Editing a minibinder against a DUF4440 domain-containing protein

The target is a DUF4440 domain-containing protein: MITALALLIAQSAAPAPAAIPPIETARETIAAQDSALFWAAFEGCDGDKVRRYLTDDFRMIHDVGGLVVESGDEFAQQIAQSCTDREEGGPQEGYLNRRLLVPGTRQVTPLGDWGVLERGGHTFHERRMRPAGTYDANDPGGPTWVQVGGARYIHVWRWMSEEGRFRLAESISVDHGAAPPYPPSLPEEGG

The starting binder, and first reference, is: MSEEIREILKKFRKGPPEDQRITALAVFLREAGASEELVEKIKEKMEKGYKKDPNFFEKLLEELE

Predicted structure:
Amino acid sequence: MITALALLIAQSAAPAPAAIPPIETARETIAAQDSALFWAAFEGCDGDKVRRYLTDDFRMIHDVGGLVVESGDEFAQQIAQSCTDREEGGPQEGYLNRRLLVPGTRQVTPLGDWGVLERGGHTFHERRMRPAGTYDANDPGGPTWVQVGGARYIHVWRWMSEEGRFRLAESISVDHGAAPPYPPSLPEEGG
Amino acid sequence: MSEEIREILKKFRKGPPEDQRITALAVFLREAGASEELVEKIKEKMEKGYKKDPNFFEKLLEELE
């Protein structure tokens, strides 16, 4: 009868919540996470990777469209649908886009002990392909990137202490057309 | 080298070596279990090879076998 009390099963304590890193480390982490998230949301087109960087209650607010995304799941689903649409036979077959930071504009500042505020300018680009059969000896290169938009952004990154990482909680895009021109990347060329 | 790393590299095959693109690549390679030595080797080859060789990614994939 007492043998049930002879086994003291040490319940592992949950790991202690991780403290938010110092601001210098947070700036580096946010630069990396912003780069990874927006590659996945645009050029990389991967809804599962996008989802990993978002809070459940993520919101996206666009100065033209208002509240356009109301959850992390909703945004990741929109990206996944966009990826499906780009596949062979889809309505957007071959579409490729990317979002780039305007160099030198990122600022990251603390939000108490619960997050960081990231601000900057970003630009949006689409890949242009030459139509089939339109070879031009004076422009023998392949696809080029054309800037099709720009804006200023405000990102709220929440510190998820149980996970020991930041997730994006708010994305606000404003002043469309106000971002400075981003120099276009050179096409693939020999050095 | 893992098949996941190959798939990541294929997704980065066409595009310029801007810092933020290379940073995203490094993040995903680390998530896939790449060592820091491999990450740095790939970053270096991306920056140098992209501008010099249109067949860069195919050669990189062969080298990482």

None of these binders has been made or tested, so every structure and outcome is a computed prediction.

Trial 1. Binder Arg21, in helix 2, packs against target Glu43 and forms a salt bridge with it. Does p.Arg21Gln loosen the binder's hold? Result: No, the predicted hold is firmer, and this design becomes the reference. Gln21 hydrogen-bonds to Glu43 and packs against both it and target Arg98. The pose shifts, and binder Glu18 trades a salt bridge with Arg98 for contact with target Leu100. A neutral amide may suit this spot because it pairs with Glu43 without repelling Arg98.

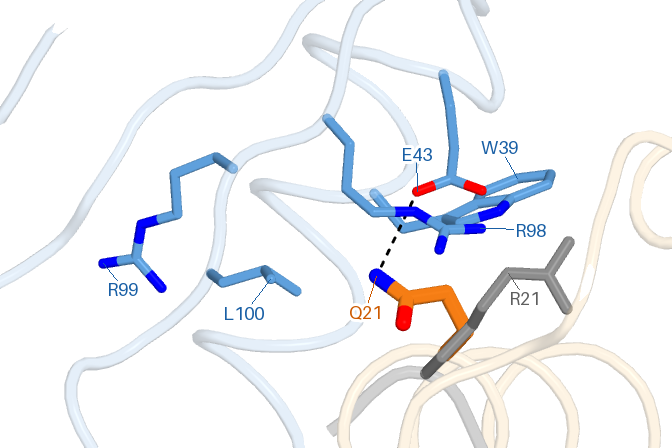
The site of p.Arg21Gln, with the old side chain gray, the new one orange, and target residues including Glu43 and Arg98 blue. Dashes in these pictures mark polar contacts in a single prediction; the discussion ignores those that don't recur across predictions.

Trial 2. Binder Phe12, in helix 1, rests against target Trp39. What consequence does p.Phe12Ile have for binding? Result: Predicted binding becomes much weaker. Ile12 makes no lasting target contact, the pose moves, and binder Val27 loses target Ala32. The shorter, branched side chain probably cannot replace the packing between two aromatic rings.

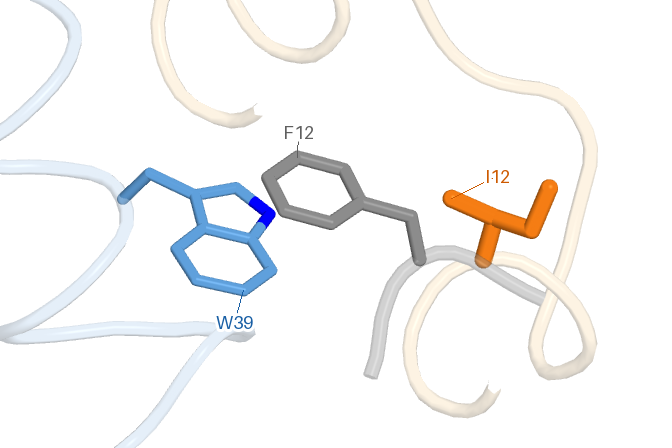
The site of p.Phe12Ile, with target Trp39.

Trial 3. Binder Gln20, in helix 2, lies against target Leu100 and Leu101 and hydrogen-bonds to the Leu101 backbone. What's the binding outcome of p.Gln20Asn? Result: A predicted reduction. Asn20 bonds to the backbones of target Arg99 and Leu101 and still touches Leu100, while binder Lys14 picks up target Leu96. The shorter amide no longer packs against Leu101, a loss that may outweigh these gains.

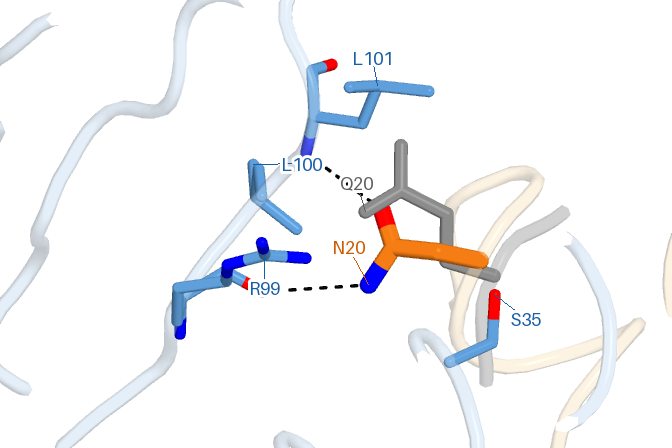
The site of p.Gln20Asn, with target Arg99, Leu100 and Leu101.

Trial 4. Binder Pro16, in the loop between helices 1 and 2, hydrogen-bonds through its backbone to target Arg98. Does p.Pro16Leu reduce the hold on the target? Result: Yes, the predicted hold is greatly reduced. The variant cannot be placed reliably on the target. Leucine has the same backbone carbonyl, so what is missing may be proline's rigid ring, which helps fix the loop's shape.

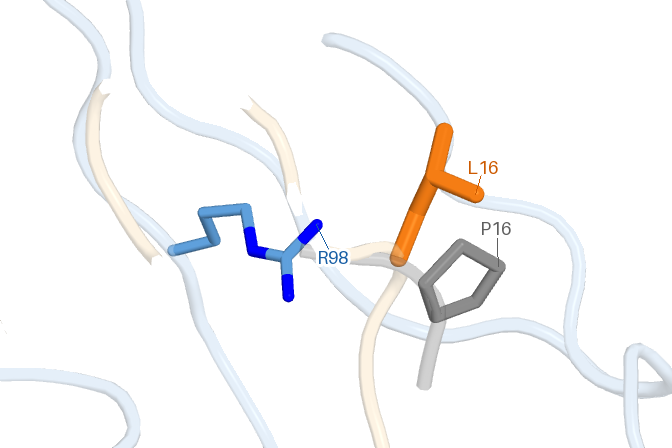
The p.Pro16Leu variant laid onto the reference pose, with target Arg98.

Trial 5. Binder Phe28, in helix 2, sits among target Ala36, Trp39, Lys49 and Tyr53. What does p.Phe28Leu do to binding? Result: Modelled binding becomes weaker. Leu28 keeps Trp39 and Lys49 but loses Ala36 and Tyr53, suggesting that it underfills a broad patch. A new salt bridge from binder Glu4 to Lys49 and contact between binder Lys14 and target Leu96 do not compensate.

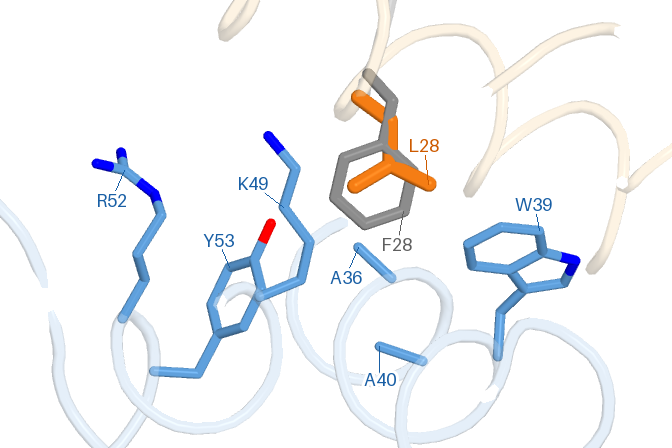
The site of p.Phe28Leu, with target Ala36, Trp39, Lys49 and Tyr53.

Trial 6. Binder Glu18, in the loop, touches target Leu100. What's the binding outcome of p.Glu18Gln? Result: A reduction in predicted binding. Gln18 still touches Leu100, so the contacts do not explain the drop. The two side chains are similar in shape, which suggests that the negative charge contributes, perhaps through attraction to nearby target Arg98.

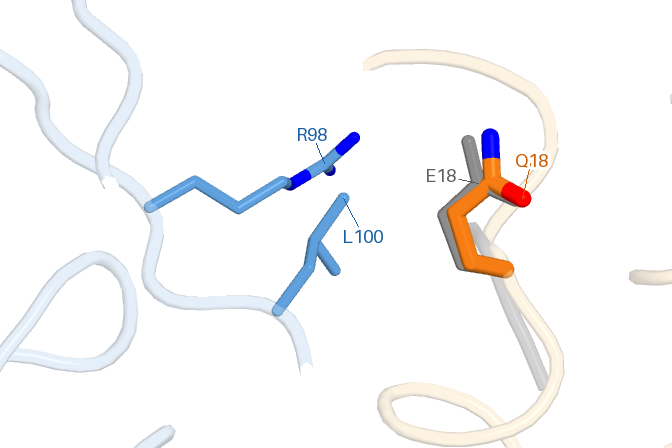
The site of p.Glu18Gln, with target Arg98 and Leu100.

Trial 7. In the reference, binder Phe12 sets its ring against target Trp39. Does p.Phe12Gln weaken the hold? Result: Yes, the computed hold is reduced. Gln12 finds no stable partner, probably because an amide is a poor substitute for a ring against tryptophan. The pose shifts: binder Lys11 leaves Trp39, and binder Gln20 loses its bond to the target Leu101 backbone. Binder Arg13 gains a salt bridge with target Glu43, while binder Glu18 swaps target Leu100 for a salt bridge with target Arg98 but comes close to the like-charged Glu43.

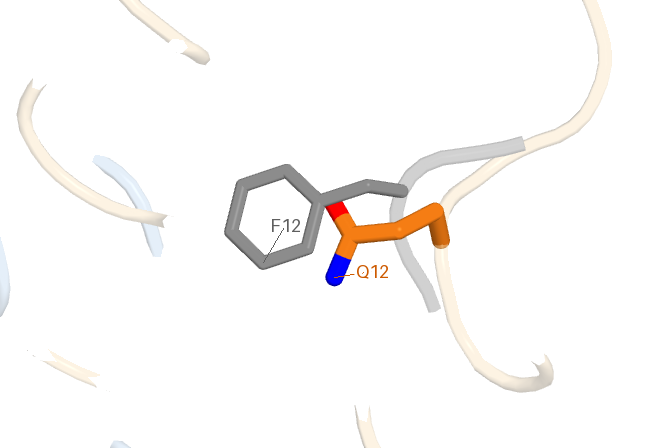
The site of p.Phe12Gln, with the reference binder laid onto the new pose.

Trial 8. Binder Ala24, in helix 2, is tucked against target Trp39. What consequence does p.Ala24Arg have? Result: Binding is predicted to become far weaker. No dependable bound arrangement emerges. There is probably too little room between the helix and the target for a long, charged side chain in place of a methyl group.

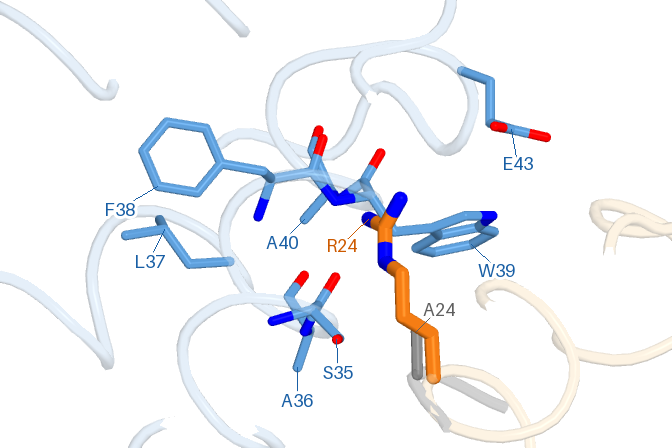
The p.Ala24Arg variant laid onto the reference pose, with target Ser35, Ala36 and Trp39.

Trial 9. Binder Lys11, in helix 1, lies against target Trp39 and hydrogen-bonds to the backbone of target Gly44. What's the binding outcome of p.Lys11Leu? Result: A large predicted reduction. The binder's position becomes uncertain. Lysine offers a long hydrocarbon stem and a charged tip, both suited to a tryptophan ring, and leucine may fall short in reach as well as polarity.

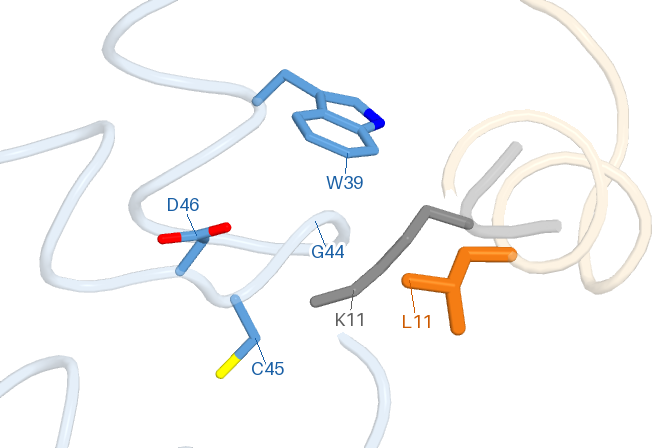
The p.Lys11Leu variant laid onto the reference pose, with target Trp39, Gly44 and Asp46.

Trial 10. Binder Gly15, in the loop, has no consistent contact with the target. Does p.Gly15Pro reduce the hold? Result: No, the modelled hold becomes firmer, and the edit joins p.Arg21Gln in the reference. Pro15 packs against target Leu96 and Trp145. Its ring supplies nonpolar surface that glycine lacks, and may also stiffen the loop in a shape that fits the target.

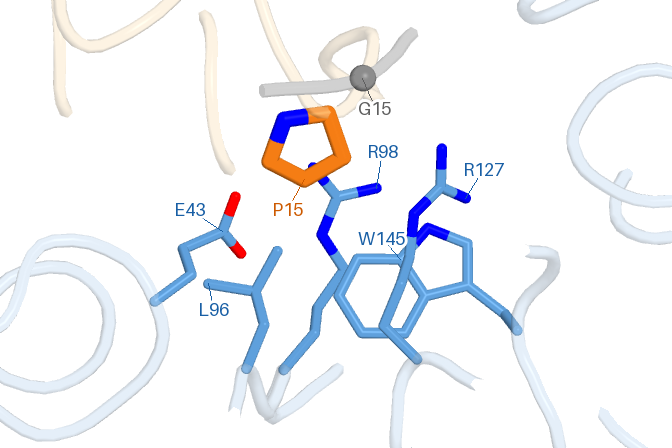
The site of p.Gly15Pro, with target Leu96, Arg98 and Trp145.

Trial 11. Binder Glu31, in helix 2, hydrogen-bonds to target Tyr53. How does p.Glu31Arg affect binding? Result: Computed binding becomes much weaker. There is no trustworthy pose from which to read contacts. The reversed charge is probably repelled by target Arg52, which forms a salt bridge with Glu31 in the starting design.

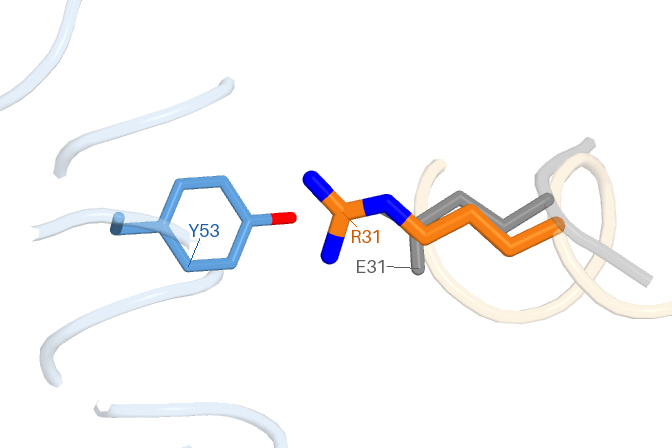
The p.Glu31Arg variant laid onto the reference pose, with target Tyr53.

Trial 12. Binder Glu18 reaches from the loop to target Leu100. What's the binding outcome of p.Glu18Asp? Result: A steep predicted reduction. The variant has no well-defined placement on the target. Aspartate keeps the charge but is one carbon shorter, so charge alone seems insufficient, and reach or loop geometry may matter too.

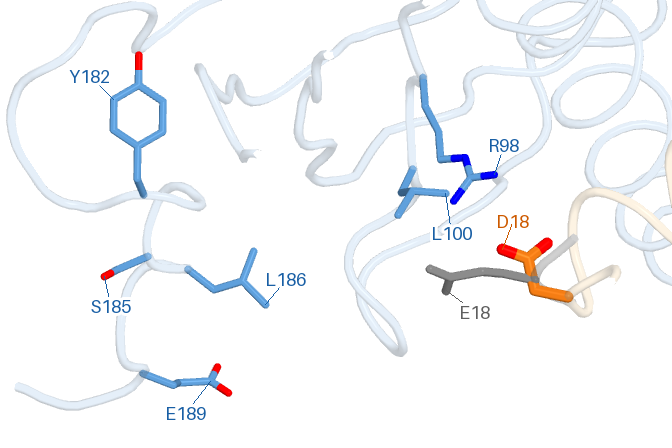
The site of p.Glu18Asp, with target Arg98, Leu100 and Leu186.

Trial 13. Binder Glu18 still touches target Leu100 in the reference. Does p.Glu18Lys loosen the hold? Result: Yes, the expected hold is sharply reduced. Again the bound position is unresolved. A positive charge may be unwelcome near target Arg98, and the glutamine, aspartate and lysine variants together suggest a need for both glutamate's length and its charge.

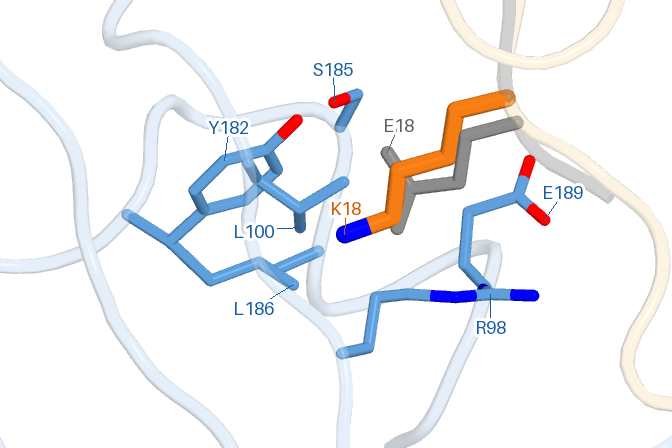
The p.Glu18Lys variant laid onto the reference pose, with target Arg98 and Leu100.

Trial 14. Binder Gln20 packs against target Leu100 and Leu101 and bonds to the latter's backbone. What consequence does p.Gln20Val have? Result: Predicted binding becomes weaker. Val20 touches target Ser35 and Leu100 but misses Leu101, probably for lack of length and an amide. Binder Pro15 also loses target Leu96 and Trp145, and binder Ala24 loses Ser35, although the backbone of binder Lys14 gains a hydrogen bond to target Arg98.

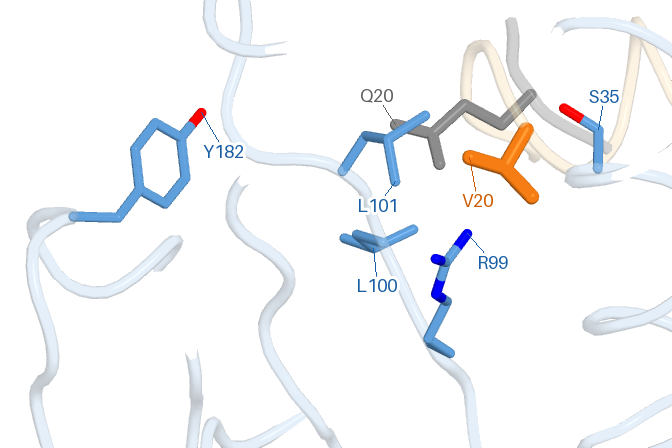
The site of p.Gln20Val, with target Ser35, Leu100 and Leu101.

Trial 15. Binder Phe28 now contacts target Ala36, Trp39 and Lys49. What's the binding outcome of p.Phe28Val? Result: A large reduction in modelled binding. Val28 keeps only Trp39, and binder Pro15 loses target Leu96. Binder Glu4 gains a salt bridge with Lys49, and binder Lys11 touches target Gly44 and bonds to its backbone. As with leucine, the likely problem is too little bulk, and valine is smaller still.

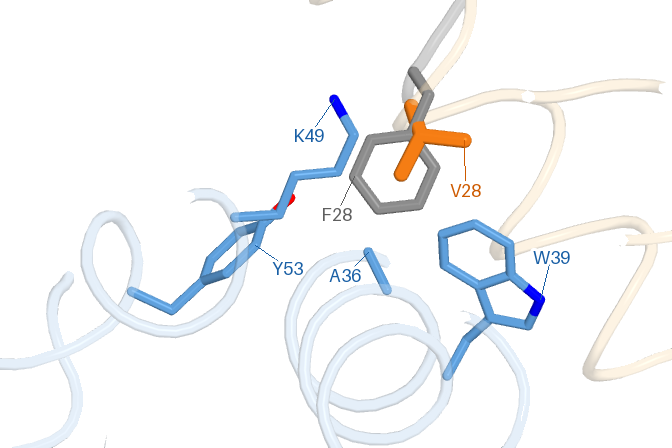
The site of p.Phe28Val, with target Ala36, Trp39 and Lys49.

Trial 16. Binder Arg13, in helix 1, makes no persistent target contact. Does p.Arg13Glu reduce the hold? Result: No, the predicted hold becomes firmer, and the edit enters the reference. Glu13 has no regular partner either, and binder Gln21 loses its hydrogen bond to target Glu43, so the contacts do not account for the gain. Longer-range electrostatics or an effect within the binder are possibilities.

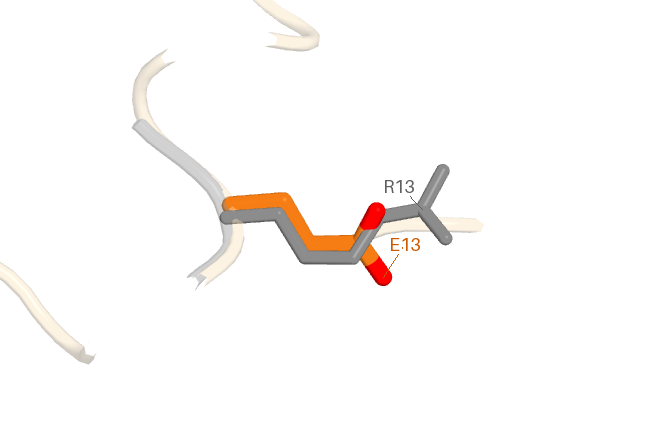
The site of p.Arg13Glu, with no target residue near enough to be drawn.

Trial 17. Binder Gln20 retains its packing against target Leu100 and Leu101 and its bond to the Leu101 backbone. What does p.Gln20Thr do to binding? Result: Binding is expected to become much weaker. Thr20 touches only target Ser35, although binder Gln21 regains its hydrogen bond to target Glu43. Like asparagine and valine, threonine appears too short to pack against both leucines.

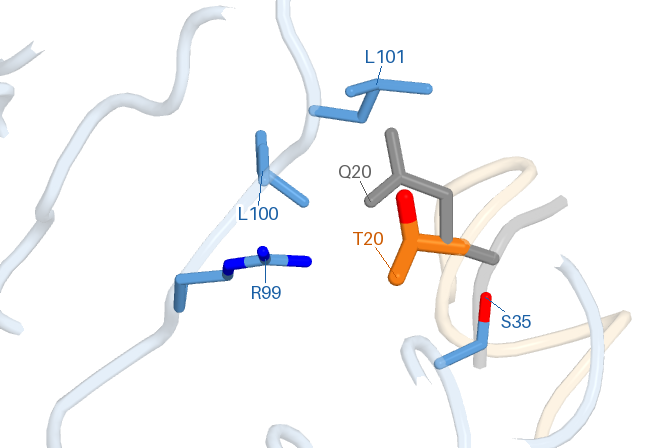
The site of p.Gln20Thr, with target Ser35, Leu100 and Leu101.

The best design overall carries p.Arg13Glu, p.Gly15Pro and p.Arg21Gln. It is predicted to bind far better than the starting binder, and its interface is modelled with confidence.

Its sequence is: MSEEIREILKKFEKPPPEDQQITALAVFLREAGASEELVEKIKEKMEKGYKKDPNFFEKLLEELE

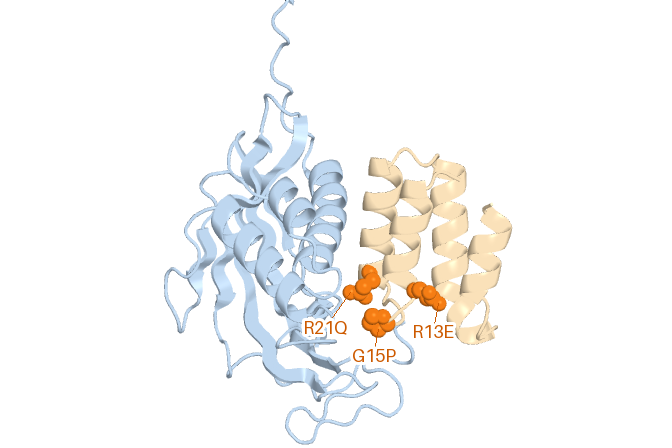
The whole final complex, with the target pale blue, the binder pale orange, and binder side chains Glu13, Pro15 and Gln21 as orange spheres.

The predictions favor a binder that surrounds target Trp39, using a lysine at position 11, aromatic rings at 12 and 28, and a small residue at 24. Along helix 2, binder Thr23 and Val27, neither of them varied, cover target Ala32, Ser35 and Ala36, while an acid at 31 meets target Arg52 and Tyr53. Glutamine is favored at binder position 20, where it reaches target Leu100 and Leu101, and at 21, between target Glu43 and Arg98. In the binder's loop, the preference is for proline at 15 against target Leu96 and Trp145, proline at 16, and glutamate at 18. Glutamate is also favored over arginine at 13, for unclear reasons.

On the binder, the predictions argue against shortening residue 18 or 20, giving up the rings at 12, 16 or 28, replacing Lys11 with leucine, crowding position 24, neutralizing Glu18, or placing a positive charge at 18 or 31.